# Recognition of a Paraburkholderia TonB by a minibinder

Target, the energy transducer TonB from an unclassified Paraburkholderia, possibly a single domain of it: STPPTGQILMTWQGRFIAHLARYQRFPAQAQRRGEQGVVMMNVTLSRTGQVLSMAIATTSGHADLDGQAQARITRAEPLPAFPPEITVQQMELLIPLRFTLQ

Starting design, an 85-residue minibinder: MKAKAEVPDMAEMMGERLFARVTLLLAGPMRGSPYARRIRALLVRLFAKIFENSSDSEEARRKRREARRKYTRLFNRVLDEAARQ

Here is the predicted structure of the unmutated complex.
């Protein structure tokens, strides 16, 4: 099935990713140290995109990457508003932020 | 050397149908339920497995495929149980 709800959620995720991409930053100290990893952020958002609470669900293993992940979410506020198909006033999201070097 | 700080596409990692089912559970009346807690735990585990095996090697690709298959079954079990409530 391809219900409109599923496509709307995909569109919303795309807006979310594109919005956060604007605030991409790799900390210079982390780059010099060759640090890489993934921070899993647990973020509670209001339907208007405000960050109500934020915690690290899973550390990258590097405090500076973890800190940058948190700062990025703060700088990006407000995040994209919920589409009308999401009727709750707030929800808890798990957001992966991946730091890589090549 | 290129440095990237990306937000991975969750629907690509787990599939569009599963992503939609998970999102609707977490955004709906059962968002505070034991089912929602189980789903969040499975998300953390799946993503950990995917990211542990992020290289382009054939072995890493195989491990990612295996993780996706395993976790899809686990997600669907929880989602199906929740739907029966």
């Amino acid at each position: 099935s391809t219900p409109p709800t599923g496509q709307i959620l995909m569109t919303w995720q795309g807006r979310f990713i594109a919005h956060l991409a604007r605030y991409q930053r790799f900390p210079a100290q982390a780059q010099r140290r060759g640090e890489q990893g993934v921070v899993m952020m647990n973020v509670t958002l209001s339907r208007t995109g405000q960050v109500l609470s934020m915690a690290i669900a899973t550390t990258s293993g590097h405090a500076d990457l973890d800190g940058q992940a948190q700062a990025r979410i703060t700088r990006a506020e407000p995040l994209p508003a919920f589409p009308p198909e999401i009727t709750v006033q707030q929800m808890e999201l798990l957001i992966p932020l991946r730091f890589t070097l090549q | 050397m290129k440095a990237k700080a990306e937000v991975p596409d969750m629907a690509e990692m787990m599939g569009e149908r599963l992503f939609a089912r998970v999102t609707l559970l977490l955004a709906g009346p059962m968002r505070g339920s034991p089912y929602a807690r189980r789903i969040r735990a499975l998300l953390v585990r799946l993503f950990a497995k995917i990211f542990e095996n992020s290289s382009d090697s054939e072995e890493a690709r195989r491990k990612r495929r295996e993780a996706r298959r395993k976790y899809t079954r686990l997600f669907n079990r929880v989602l199906d149980e929740a739907a029966r409530q």

## The site

The target offers a strand edge, from Arg98 to Gln102, with which the binder's only strand pairs through its backbone. The following binder loop and short first helix lie against target Gln13, Ile17, Leu20 and Pro96. Binder helix 2 runs past target Leu9 and Met10 toward Met91, while helix 3 covers Val38, Met40, Glu92 and Leu94 on the target's sheet.

All structures and outcomes described here come from computation, and none has been measured in an experiment. Each variant is made from the best design so far and compared with it.

## The strand and the outlying contacts

The first variant changes binder Glu6 to Trp and is much less likely to bind, by the model. Glu6 sits in the strand, its backbone hydrogen-bonded to target Arg98. With tryptophan, no reliable complex emerges. A bulky, uncharged ring may be a poor neighbor for that arginine.

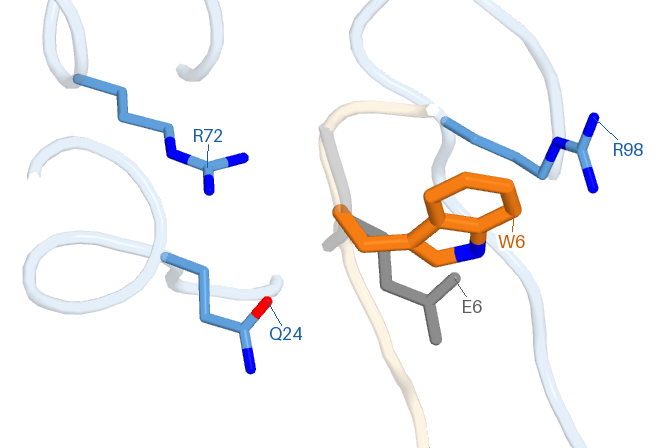
Glu6 to Trp beside target Gln24, Arg72 and Arg98, with the old side chain gray, the new one orange and target residues blue. Throughout, dashed lines are the polar contacts of just the one model drawn; only those that persist from model to model count as bonds in the text.

Changing Lys2 to Glu together with Phe19 to Val also makes predicted binding far less likely. Position 2 keeps its backbone bond to target Gln102. In helix 2, Phe19 spans target Leu9, Met10 and Gln13, whereas valine reaches only Met10, and binder Asp9 and Met10 lose their hydrogen bonds to Gln13. The missing ring is a plausible cause, though the charge reversal may contribute.

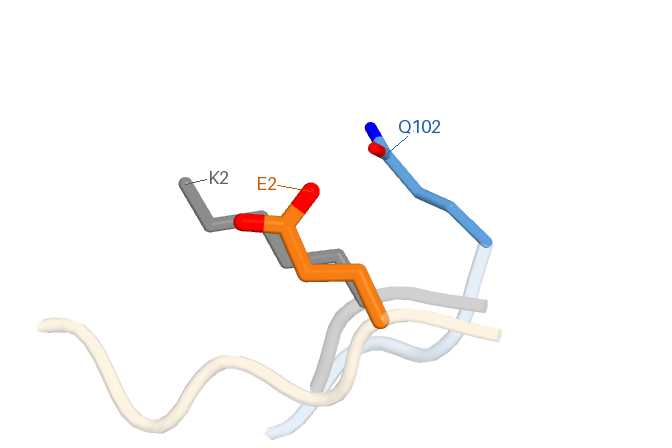
Lys2 to Glu, shown with target Gln102.

With Arg31 to Met, the modelled chance of binding falls steeply. Arg31 lies in the loop after helix 2 and rests against target Val88; the methionine variant cannot be placed on the target with any certainty. So peripheral a contact does not explain the size of the effect.

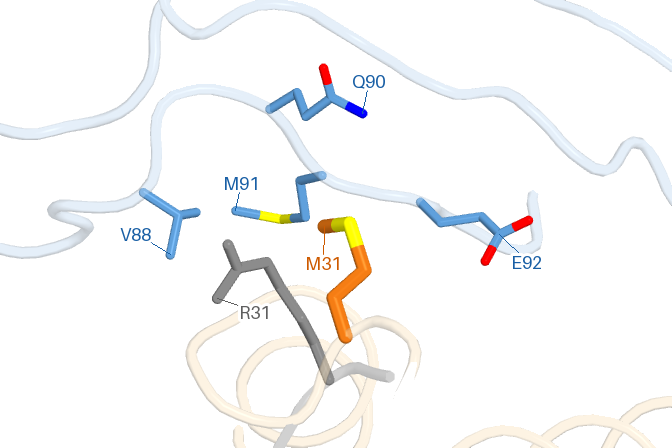
Arg31 to Met near target Val88, Gln90, Met91 and Glu92.

## Along the paired strand

A variant combining Glu6 to Asp with Phe19 to Val is less likely to bind, by the model. Asp6 keeps the backbone bond to target Arg98 and adds close contact and a salt bridge with it. Val19 again touches only target Met10, and binder Asp9 and Met10 again let go of target Gln13.

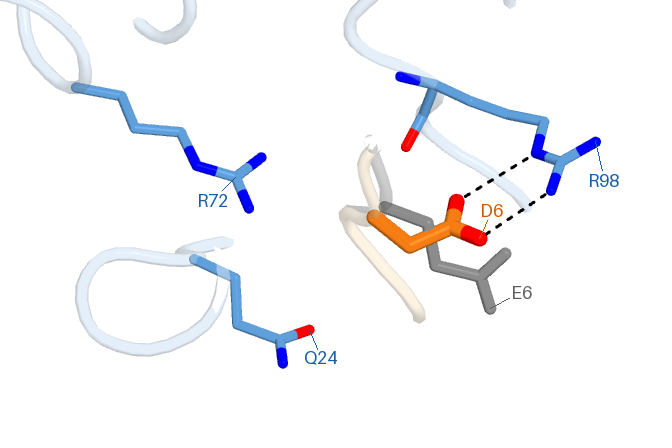
Glu6 to Asp with target Gln24, Arg72 and Arg98.

Glu6 to Asp on its own is more likely to bind, by the model, and becomes the best design so far. Shorter by one methylene, aspartate appears to hold its carboxylate where target Arg98 can pair with it, although binder Ser54 gives up its hydrogen bond to that arginine. The previous variant differs only in having Val19, so its setback can be assigned to the valine. Asp6 is carried forward.

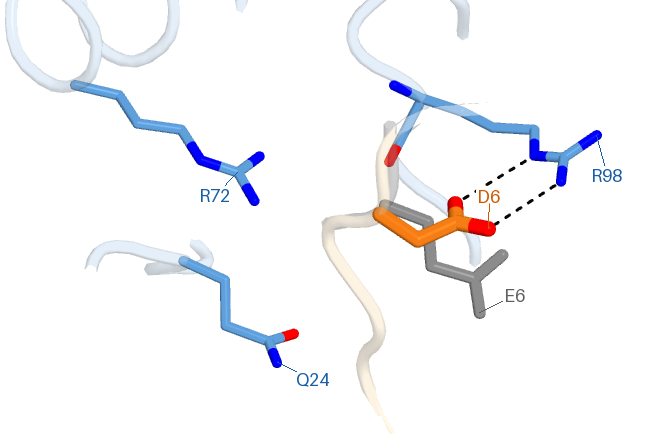
Glu6 to Asp among target Gln24, Arg72 and Arg98.

Lys2 to Leu leaves the predicted likelihood of binding about the same. Either residue bonds to target Gln102 through the backbone, which suggests that the side chain matters little here. Lys2 is retained.

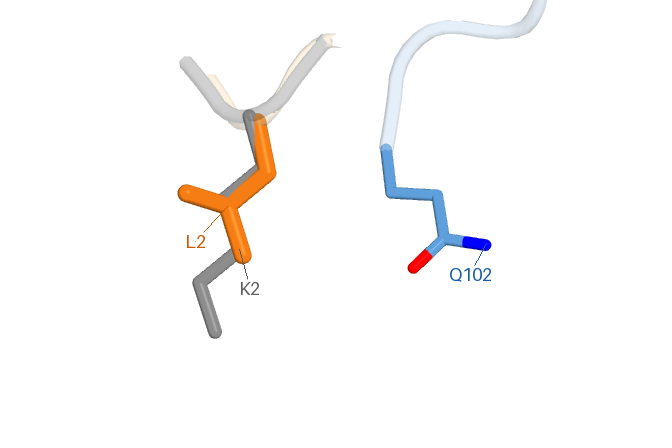
Lys2 to Leu opposite target Gln102.

Lys4 to Arg is about as likely to bind as the best design so far, by the model. Arginine preserves both the positive charge and the backbone bond to target Thr100, and adds no contact. Lys4 stays as well.

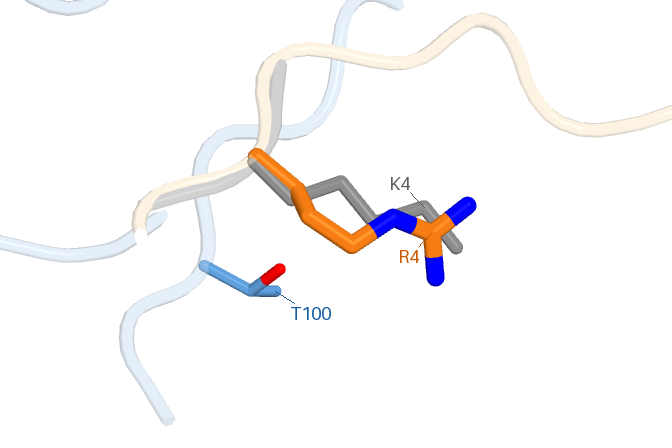
Lys4 to Arg opposite target Thr100.

## Helix 2 and the segment after the strand

Substituting Ala27 to Val leaves the binder much less likely to bind, by the model. Ala27, in helix 2, nestles against target Ile86 and Met91, and with valine no dependable binding arrangement is found. The space may be fitted to a methyl group, and branching next to the backbone is also unfavorable in a helix.

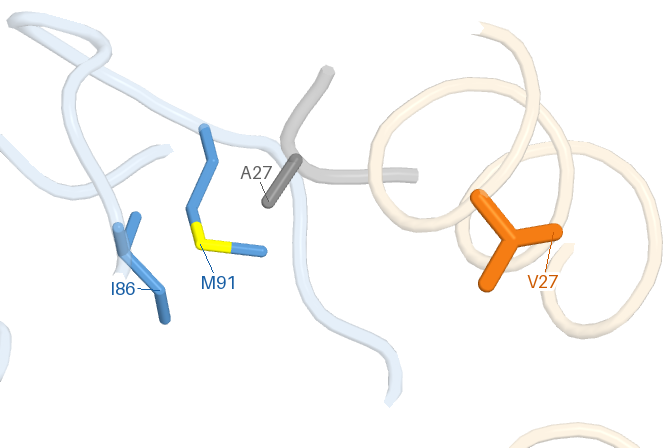
Ala27 to Val, overlaid on the earlier design's pose, with target Ile86 and Met91.

When Asp6 to Ser is paired with Leu24 to Ile, the model makes binding far less likely. Serine keeps the backbone bond to target Arg98 but cannot form the salt bridge. In helix 2, Ile24 touches target Thr5 and Leu9 just as leucine does, while nearby binder Ala27 leaves target Ile86. The lost charge is the more obvious suspect, but neither substitution is isolated.

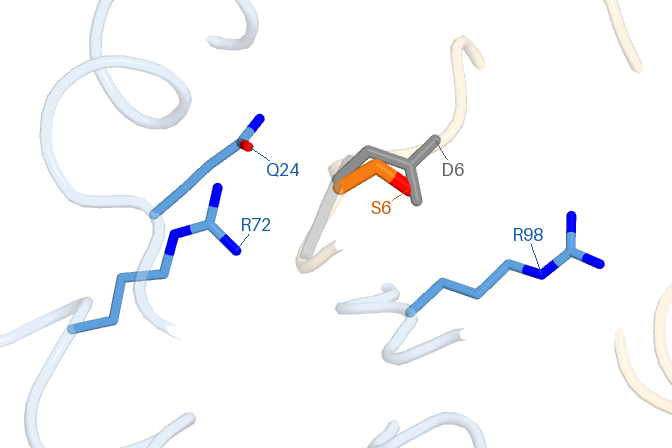
Asp6 to Ser beside target Gln24, Arg72 and Arg98.

Binder Met10 to Lys sharply lowers the computed likelihood of binding. This helix 1 methionine lies against target Pro96, with a backbone hydrogen bond to target Gln13. The lysine variant yields no trustworthy complex, perhaps because it puts a charge into a nonpolar contact.

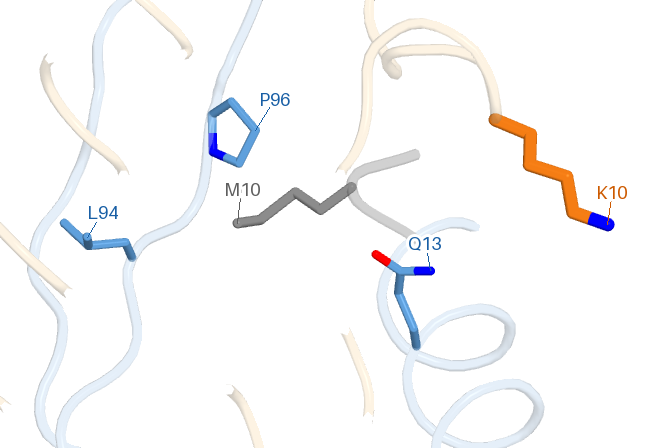
Binder Met10 to Lys, superimposed on the earlier design's pose, with target Gln13, Leu94 and Pro96.

Lys2 to Ala with Pro8 to Thr gives a design much less likely to bind, by the model. Ala2 still pairs with target Gln102. In the loop, Pro8 contacts target Pro96 and Arg98; threonine gains a backbone bond to Pro96 but loses Arg98. Farther off, the binder parts from target Thr5, Ile86 and Val88. Proline's rigidity may help orient the helices, though the pairing leaves this uncertain.

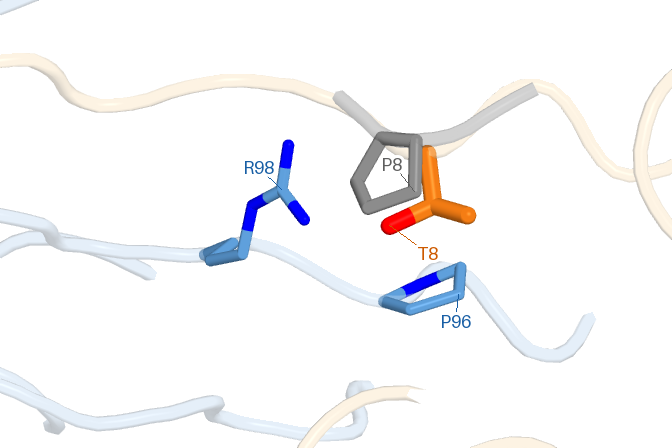
Pro8 to Thr with target Pro96 and Arg98.

After Ala11 to Asp, binding is far less likely in the model. Ala11, in helix 1, sits against target Met10 and bonds to target Gln13 through its backbone. Aspartate only grazes that methionine, and the hydrogen bonds from binder positions 9 to 11 to Gln13 disappear. A carboxylate seems ill suited to this close, partly nonpolar spot.

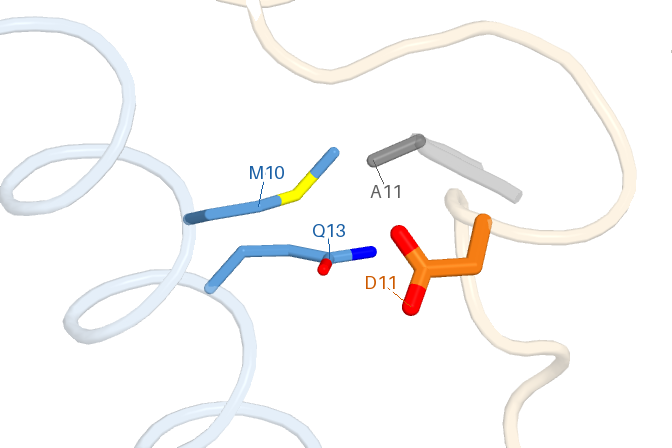
Ala11 to Asp near target Met10 and Gln13.

## The helical faces and their neighbors

The variant with Lys2 to Phe and Phe19 to Leu is much less likely to bind, by the model. Phe2 maintains the backbone bond to target Gln102. Leu19 reaches target Met10 and Gln13 but not Leu9, and binder Asp9 and Met10 lose their bonds to Gln13, as they do with Val19. The recurring pattern suggests that the aromatic ring supports this region, although Phe2 may share the blame.

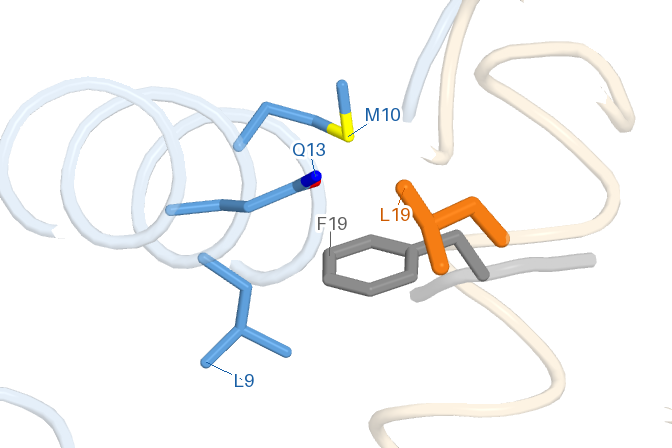
Phe19 to Leu facing target Leu9, Met10 and Gln13.

For Lys4 to Ser combined with Ala27 to Gly, the predicted chance of binding drops a long way. Ser4 still pairs with target Thr100. Gly27 loses alanine's fit against target Ile86 and Met91 and merely brushes the surface nearby. Glycine removes the methyl group and tends to loosen helices, which could explain the result, but serine's part is unknown.

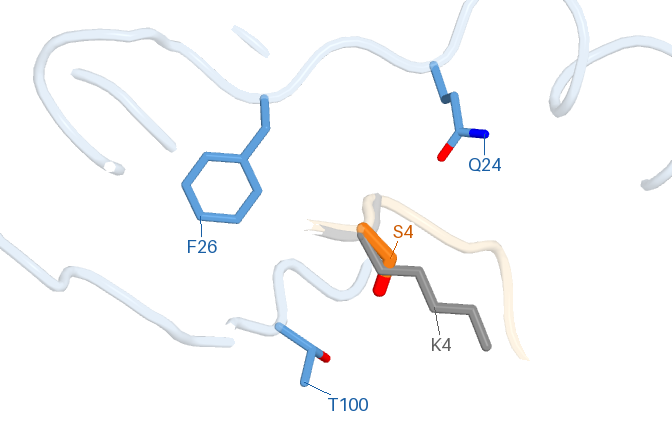
Lys4 to Ser with target Gln24, Phe26 and Thr100.

Glu16 to Thr is less likely to bind, by the model. This helix 2 position keeps its contact with target Met10 and adds target Gly6, but binder Phe19 loses touch with that methionine. Threonine may gain its new contact at the expense of a more useful one.

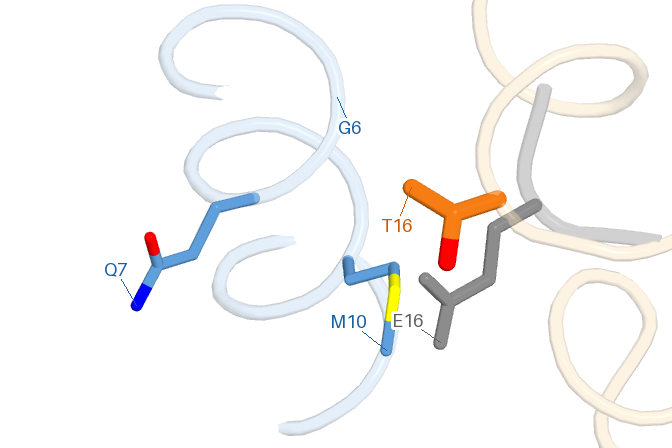
Glu16 to Thr near target Gly6, Gln7 and Met10.

Together, Leu24 to Ile and Leu43 to Arg make the design more likely to bind, by the model, and both are carried forward. Ile24 leaves target Thr5 and only skims Leu9. In helix 3, Arg43 lies against target Leu94 as leucine does, presumably using its aliphatic stem. Binder Phe47 now contacts Leu94 too, while binder Arg40 no longer does. These shifts do not clearly explain the gain, and neither substitution can be credited alone.

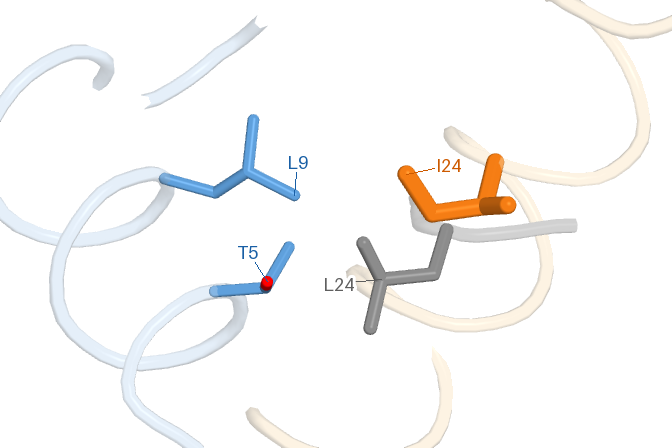
Leu24 to Ile beside target Thr5 and Leu9.

Val7 to Leu makes the design far less likely to bind, by the model. Just past the strand, Val7 fits against target Ile17 and Leu20. Leucine keeps Ile17 but trades Leu20 for Pro96, and binder Met1 and Ala5 lose their backbone bonds to target Gln31 and Gln24. The longer side chain appears to shift the neighboring strand.

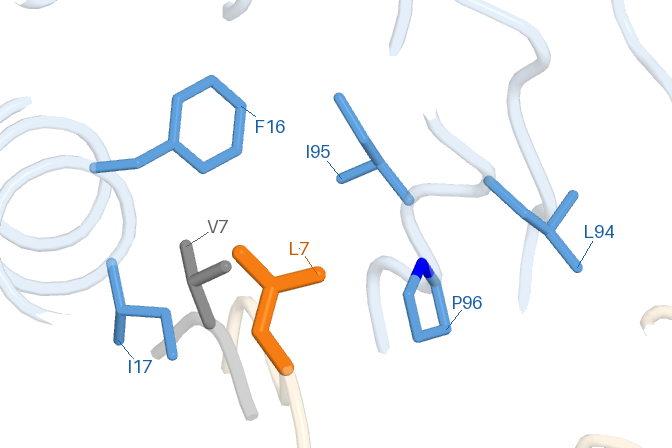
Val7 to Leu, with the old binder overlaid on the new pose, among target Phe16, Ile17, Leu94, Ile95 and Pro96.

## The assembled interface

The best design overall carries Glu6 to Asp, Leu24 to Ile and Leu43 to Arg. By the model, it is much more likely to bind than the starting design, and its interface is predicted with confidence.

Final sequence: MKAKADVPDMAEMMGERLFARVTILLAGPMRGSPYARRIRALRVRLFAKIFENSSDSEEARRKRREARRKYTRLFNRVLDEAARQ

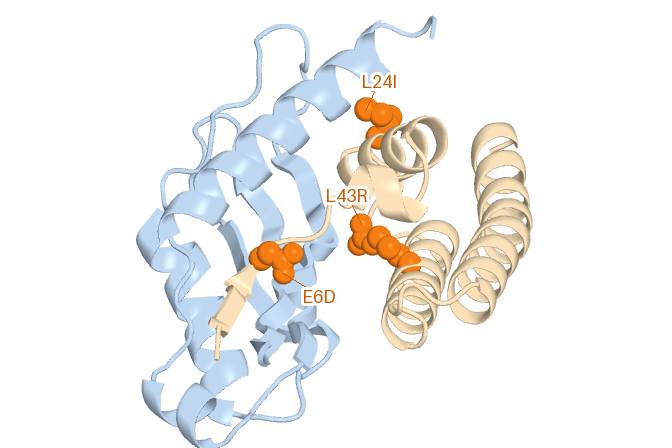
The whole final complex, with the target pale blue, the binder pale orange and side chains that differ from the start as orange spheres.

## What this target asks of a binder

The predictions favor a strand paired with the target edge from Arg98 to Gln102, with a short acidic side chain at binder position 6 to meet Arg98. Positions 2 and 4 work through their backbones and tolerate leucine and arginine, respectively.

Beyond the strand, they favor closely fitted nonpolar residues: binder Val7 against target Ile17 and Leu20, binder Pro8 and Met10 against target Pro96, and binder Ala11 and Phe19 against target Met10, with the hydrogen bonds to target Gln13 intact. On the target's sheet, the favored design sets Arg43, Val44 and Phe47 around target Leu94, Phe51 against target Val38, and Arg40 in a salt bridge with target Glu92. Ile24 and Arg43 are supported only as a pair.

Binder Glu16, Ala27 and Arg31 are best kept. The predictions count against a bulky ring at binder position 6, a longer side chain at 7, lysine at 10, aspartate at 11, a smaller aliphatic residue at 19 and branching at 27.